# A minibinder on the strands and loops of ribosomal protein uL24

The surface this minibinder covered on bacterial large ribosomal subunit protein uL24 was a patchwork of strands and loops, where exposed leucines, prolines and a phenylalanine lay among positively charged side chains.

Target sequence: MKIKKGDTIKVIAGKDRGKTGKVLQTLPKLNRVSAVGINVLTKHLKSGKRGQAGQKVEFPSPIQVSNVMLVCPQCGKLTRVSESTGPAGGAKSRSCRKCKASI

Starting binder, 88 residues long: DDEEFKYFDFKKKDVDKKIVRKVLKNERLANRILGLLLHLGIRDLDEIVDYVWDIIRDEAKEDPKYAKITKKEARDVAKFFHWVLENQ

Co-folded model of the target and the binder:
Amino acid sequence: MKIKKGDTIKVIAGKDRGKTGKVLQTLPKLNRVSAVGINVLTKHLKSGKRGQAGQKVEFPSPIQVSNVMLVCPQCGKLTRVSESTGPAGGAKSRSCRKCKASI
Amino acid sequence: DDEEFKYFDFKKKDVDKKIVRKVLKNERLANRILGLLLHLGIRDLDEIVDYVWDIIRDEAKEDPKYAKITKKEARDVAKFFHWVLENQ
């Protein structure tokens, strides 16, 4: 999966189309990501869990990664990501296909 | 169609793939389960079973095709999500 935690993404399809948010979690084996303010759902929790009795919680829920694109932190445009192995054979690097900057 | 499932061995884990697929095809239901478990940091299988069951019962109120899901089937769904949360 080319999207990583901390990336800013924009939803390009589905009910949250047009929203942007910072990636909170990736689920590579499900091809899903969650991000701040995207696919926010609610659940009423029973007493005794994670706070006071009878509270409603709001949480971002994962969406299909095919429904998002990366917002490049350098040029601000929607982009596809190019990956390459670093010079020392270390961590893979990513670059913006539009501005060529390292991501 | 089954890229979501390619790493999980349903037969070895004794989990009904049909019920897991039914839940996953309902995007709202699957997202509520996964999103809530991630948000609360729930990782214990027995706790996951409780939350999954509660969420499925909530979904059954809005969509009758989920009203026949048994607690045993909800446990199968919970085993899948437990694996998801441990294997990312």
């Amino acid at each position: 999966m080319k999207i990583k935690k901390g990336d800013t993404i924009k939803v390009i399809a589905g009910k949250d189309r047009g929203k942007t948010g910072k990636v909170l979690q990736t689920l590579p084996k499900l091809n899903r990501v969650s991000a701040v303010g995207i696919n926010v759902l609610t659940k009423h929790l029973k007493s005794g869990k994670r706070g006071q009795a009878g509270q409603k919680v709001e949480f971002p829920s994962p969406i299909q990664v095919s429904n998002v694109m990366l917002v490049c932190p350098q040029c601000g445009k929607l982009t596809r990501v190019s990956e390459s192995t670093g010079p020392a054979g270390g961590a893979k690097s990513r670059s913006c296909r539009k501005c060529k900057a390292s991501i | 169609d089954d890229e979501e499932f390619k790493y999980f061995d349903f037969k070895k884990k004794d989990v009904d793939k049909k019920i897991v697929r039914k839940v996953l095809k309902n995007e709202r239901l699957a997202n509520r389960i996964l999103g809530l478990l991630l948000h609360l940091g729930i990782r214990d299988l027995d706790e996951i079973v409780d939350y999954v069951w509660d969420i499925i019962r909530d979904e059954a109120k809005e969509d009758p095709k989920y009203a026949k899901i048994t607690k045993k089937e909800a446990r199968d769904v919970a085993k899948f999500f437990h694996w998801v949360l441990e294997n990312q």

All structures and binding effects described here were computed rather than measured, and may not hold in an experiment. Each design added a mutation to the best sequence so far, called the reference, and was compared with it. A mutation was carried forward only when its design became the new reference.

## Helices 4 and 2 against the target surface

Phe80Asp, in helix 4 of the binder, was predicted to impair binding. The phenylalanine had only grazed target Leu30, and the mutant could not be placed reliably on the target, so its contacts were uncertain. Trading a large aromatic ring for a small charged group may have disturbed the binder's own packing.

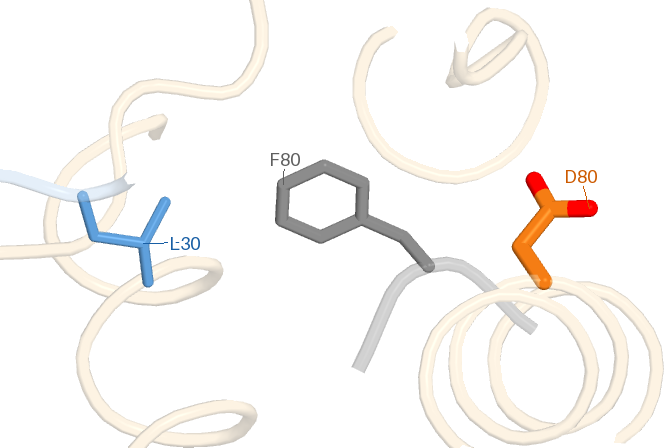
Phe80Asp near target Leu30, with the variant laid onto the earlier pose, the old side chain in gray, the new one in orange and the target residue in blue. These views use one predicted model apiece and draw its polar contacts as dashes; the discussion ignores those that don't recur across predictions.

Ala30Met, in helix 2, was predicted to stabilize the complex, and this design became the reference. Alanine had made no consistent contact, whereas the longer methionine lay against target Arg32. Binder Glu27 gained a salt bridge to that arginine, while binder Glu4 and Asn31 lost their bonds to it. Arginine carries its charge on a hydrocarbon stem, which probably offered methionine a useful packing surface.

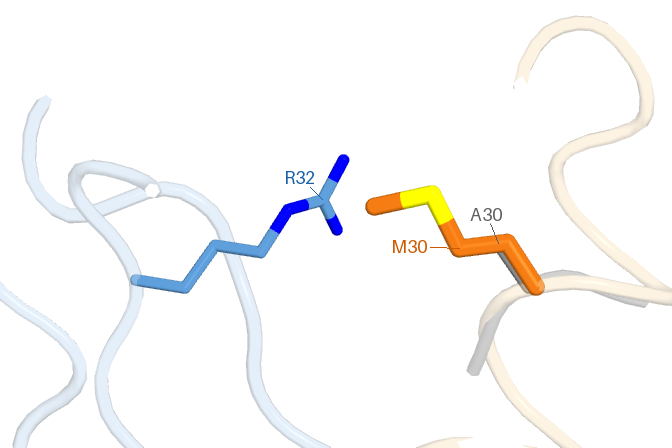
Ala30Met beside target Arg32.

Farther along helix 2, His39Met was predicted to be deleterious. Histidine and methionine both rested against target Phe59, so the contact itself survived. A flat ring may have fitted the phenylalanine better than a flexible chain did.

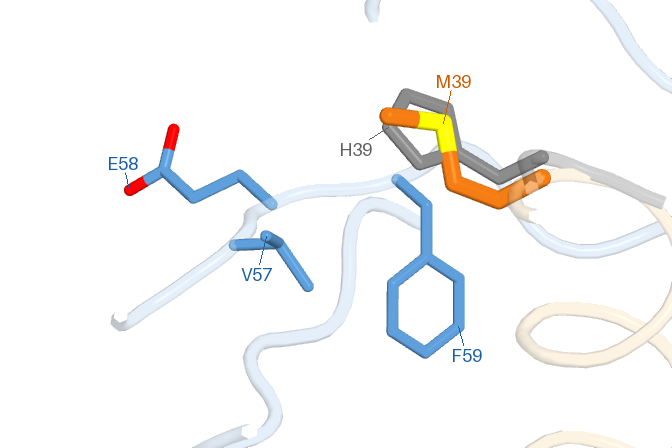
His39Met with target Val57, Glu58 and Phe59.

The prediction for Leu36Tyr, also in helix 2, was neutral. Like leucine, tyrosine packed against target Lys43 and Phe59, suggesting room for a larger side chain with a nonpolar face. Elsewhere, binder Asn31 gained a hydrogen bond to target Asn39, while binder Asp54 lost its salt bridge to target Lys43.

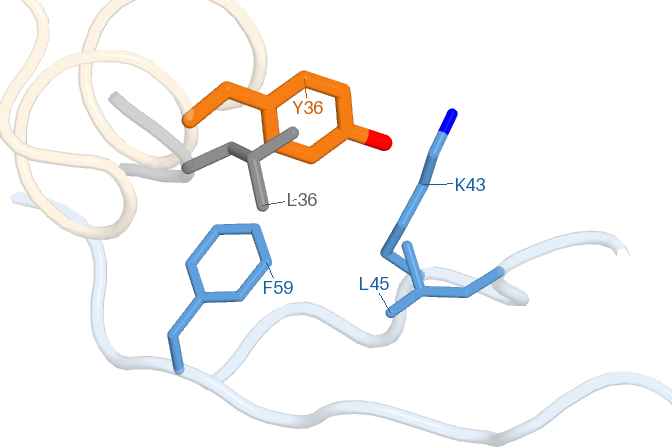
Leu36Tyr among target Lys43, Leu45 and Phe59.

Glu27Asp, a shortening in the same helix, was predicted to leave binding about unchanged. Glutamate had formed a salt bridge with target Arg32, and aspartate kept no steady hold on the target. That bridge therefore seemed to contribute little, as is common for charge pairs exposed to water.

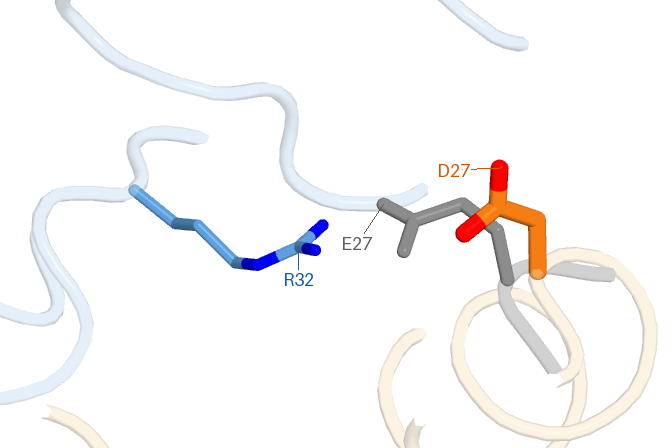
Glu27Asp near target Arg32.

His39Ile was predicted to destabilize the complex. Isoleucine preserved the contact with target Phe59, although binder Gln88 lost its packing and hydrogen bond with target Lys29. With both methionine and isoleucine falling short, hydrophobicity alone seemed insufficient here, and histidine's shape or polarity may have mattered.

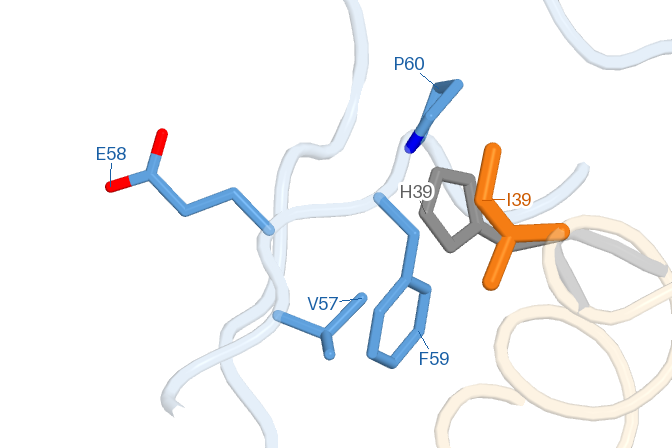
His39Ile with target Val57, Glu58, Phe59 and Pro60.

Leu34His, in helix 2, was predicted to impair binding severely. Leucine had nestled against target Leu27 and Pro62, but histidine only brushed these residues and target Leu30 and Arg32. Binder Val84 also lost contact with target Leu30. A polar ring was probably a poor match for this nonpolar patch, whose leucine and proline side chains could offer it no hydrogen bonds.

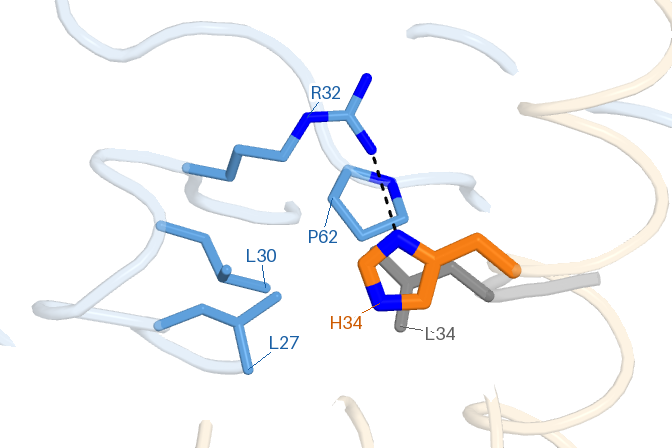
Leu34His among target Leu27, Leu30, Arg32 and Pro62.

A large destabilization was predicted for Leu36Asp. Aspartate stayed against target Lys43 and formed a salt bridge with it, but gave up leucine's contact with target Phe59. Meanwhile, binder Asp54 lost its own bridge to that lysine. Since tyrosine had been tolerated, the likely requirement was enough nonpolar surface to cover the phenylalanine, which a complementary charge could not replace.

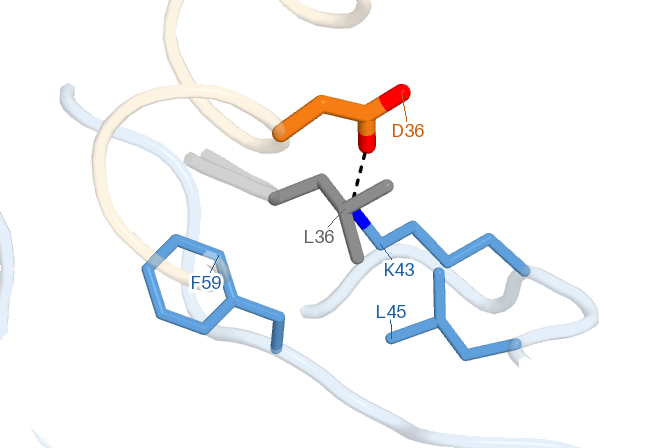
Leu36Asp with target Lys43, Leu45 and Phe59.

Met30Gln was predicted to be neutral, so methionine stayed. Glutamine replaced the packing against target Arg32 with a hydrogen bond, and binder Glu27 lost its salt bridge there. Taken with the alanine comparison, this suggested that reaching the arginine mattered more than the kind of interaction made.

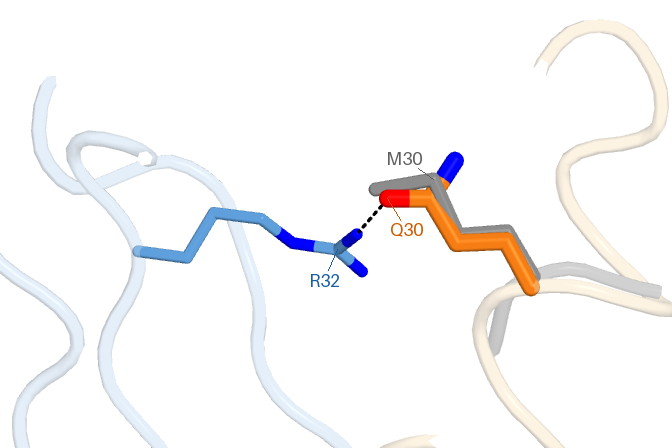
Met30Gln beside target Arg32.

## The binder's N-terminal loop and helix 1

No appreciable change in binding was predicted for Asp2Glu. Neither side chain made lasting contact with the target from this terminal loop, and the mutation conserved the negative charge.

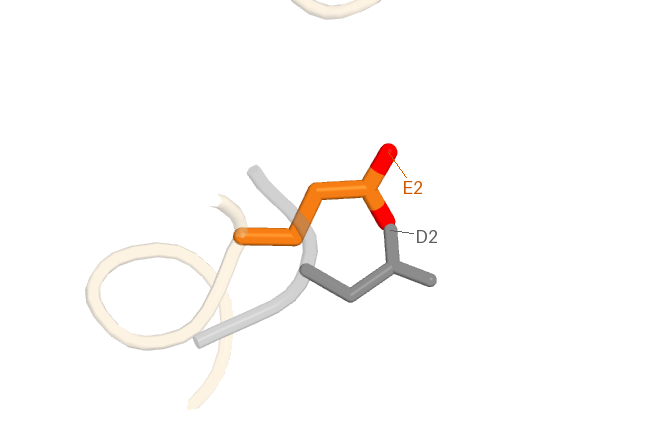
Asp2Glu, with no target residue close enough to be drawn.

Lys17Glu, a charge reversal in helix 1, was predicted to improve binding and joined Ala30Met in the reference. Neither lysine nor glutamate steadily touched the target, so direct contacts did not explain the gain. Elsewhere, binder Leu34 picked up target Leu30, and binder Trp83 gained packing and a backbone hydrogen bond with target Lys29 as binder Asn87 lost its bond there. A more negative binder may have suited this lysine-rich target, or the helices may have settled differently.

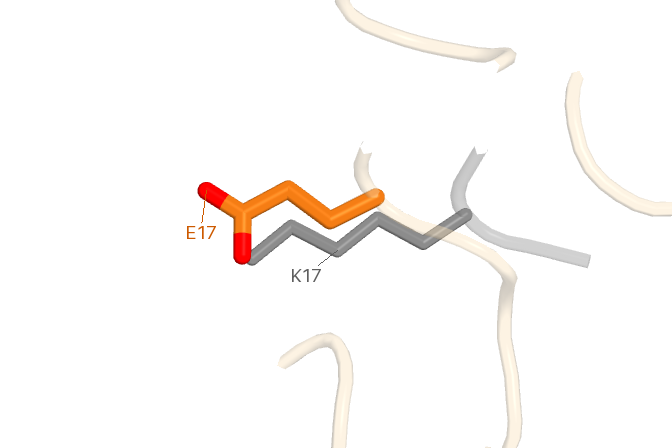
Lys17Glu, with no target residue near enough to appear.

## The binder's C-terminal end and target Leu27

Val84Tyr, in helix 4, was predicted to be strongly deleterious. Valine had sat against target Leu30, and tyrosine extended to target Leu27 and Lys29 as well. However, binder Leu34 lost target Leu27, and binder Leu38 lost target Pro62. The bulky ring apparently made its new contacts at the expense of the packing supplied by helix 2.

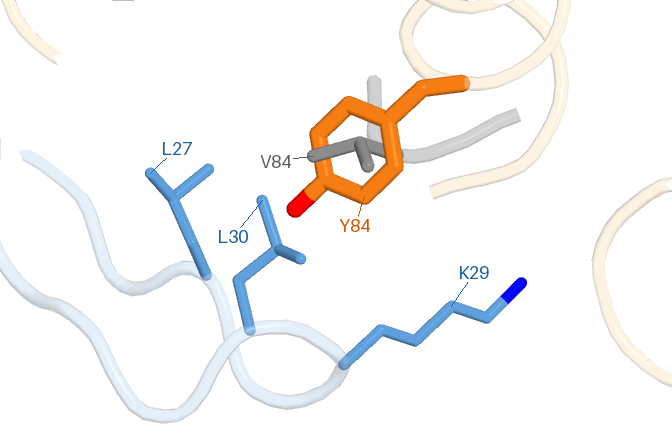
Val84Tyr with target Leu27, Lys29 and Leu30.

At the tip of the chain, Gln88Trp was predicted to destabilize the complex greatly. Glutamine had leaned on target Leu27, while tryptophan spread across target Gln25, Thr26 and Leu27. Binder Leu34 came away from target Leu30, and binder Trp83 lost its backbone hydrogen bond to target Lys29. As at binder position 84, extra bulk may have displaced more valuable interactions nearby.

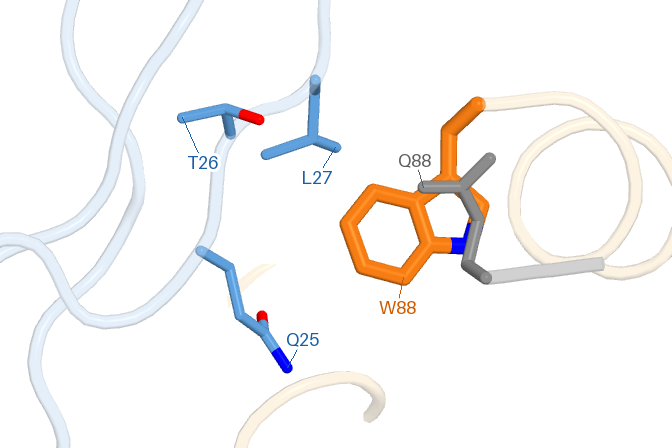
Gln88Trp beside target Gln25, Thr26 and Leu27, with the old binder laid onto the new pose.

## The target's lysines and the binder's periphery

Arg32Ile, in the binder's helix 2, was predicted to be beneficial, and the design became the reference. The arginine had only skimmed target Leu41, whereas isoleucine packed against target Lys43. That lysine in turn lost its contact with binder Leu36 and its salt bridge with binder Asp54. The gain may have come from removing a positive charge near the lysine, from covering its hydrocarbon stem, or from both.

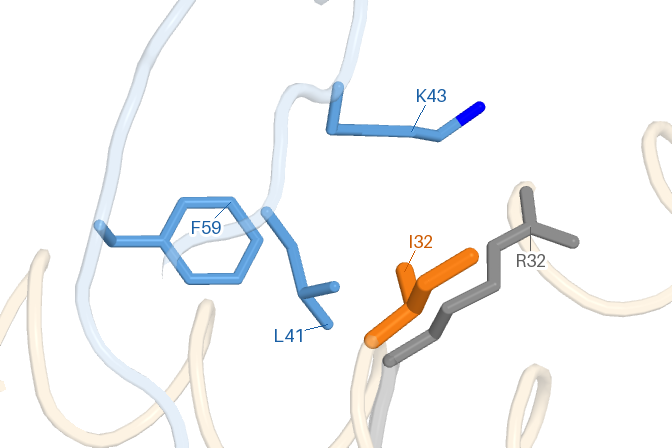
Binder mutation Arg32Ile with target Leu41, Lys43 and Phe59.

Asn87Asp, in the C-terminal loop, had a neutral predicted effect. Asparagine had lacked a regular partner in the reference, and aspartate formed a salt bridge with target Lys29. Binder Glu86 already paired with that lysine, perhaps leaving little for another acid to add.

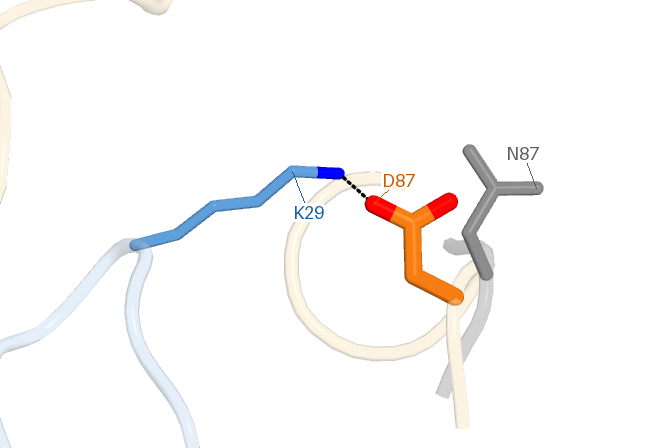
Asn87Asp beside target Lys29.

The loop mutation Asp14Gly was predicted neither to improve nor to impair binding. Neither residue consistently engaged the target, and the loop appeared to tolerate the lost charge and added flexibility.

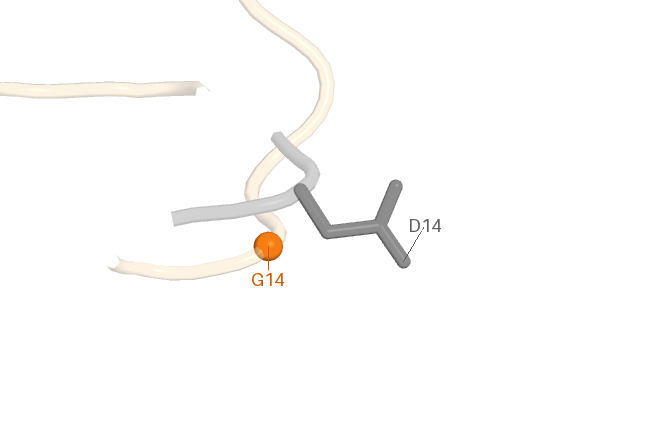
Asp14Gly, with no target residue within drawing range.

In helix 3, Asp54Tyr was predicted to leave the stability of the complex much the same. In the reference, aspartate had packed against target Lys49 and formed a salt bridge with it. Tyrosine kept that packing, reached target Leu45 and hydrogen-bonded to the backbone of target Lys46. These gains may have been offset by the lost bridge, by binder Leu36 leaving target Leu45, and by binder Lys61 approaching the like-charged target Lys46.

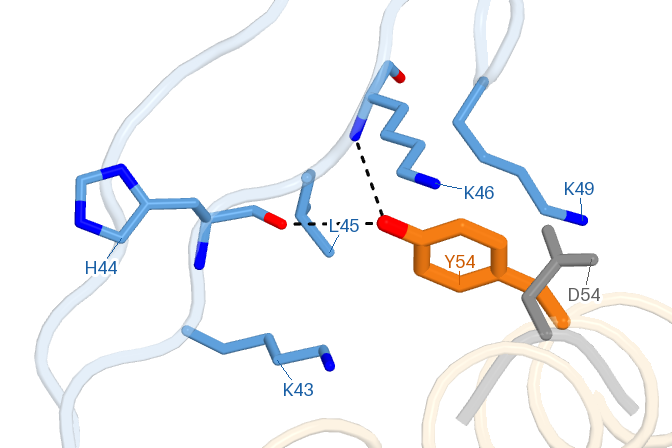
Asp54Tyr with target Lys43, His44, Leu45, Lys46 and Lys49.

## The interface as a whole

The best design carried Lys17Glu/Ala30Met/Arg32Ile, which together were predicted to improve binding greatly over the start.

Final binder sequence: DDEEFKYFDFKKKDVDEKIVRKVLKNERLMNIILGLLLHLGIRDLDEIVDYVWDIIRDEAKEDPKYAKITKKEARDVAKFFHWVLENQ

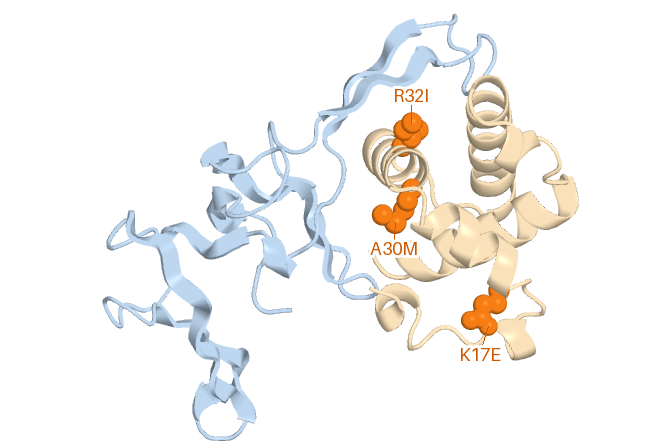
The final complex, with the target in pale blue, the binder in pale orange and the side chains from Lys17Glu/Ala30Met/Arg32Ile as orange spheres.

The predictions favored an interface built around helix 2. Binder Leu34 and Leu38 covered target Leu27 and Pro62, and position 34 fared far better with leucine than with a polar ring. Against target Phe59, binder position 36 accepted leucine or tyrosine but not aspartate, while position 39 preferred histidine to methionine or isoleucine. Binder position 30 benefited from a side chain long enough to reach target Arg32, and position 32 from isoleucine in place of arginine near target Lys43.

Toward the binder's C-terminus, the predictions favored keeping aromatic Phe80 and compact Val84 against target Leu30, with Gln88 on target Leu27. Acidic residues complemented the target's basic rim, and glutamate was preferred to lysine at binder position 17, although adding or removing a peripheral salt bridge changed little. The changes to avoid were polar or charged replacements for the hydrophobic residues at binder positions 34, 36 and 80, and large aromatic rings at 84 and 88, where touching more of the target came with much weaker predicted binding.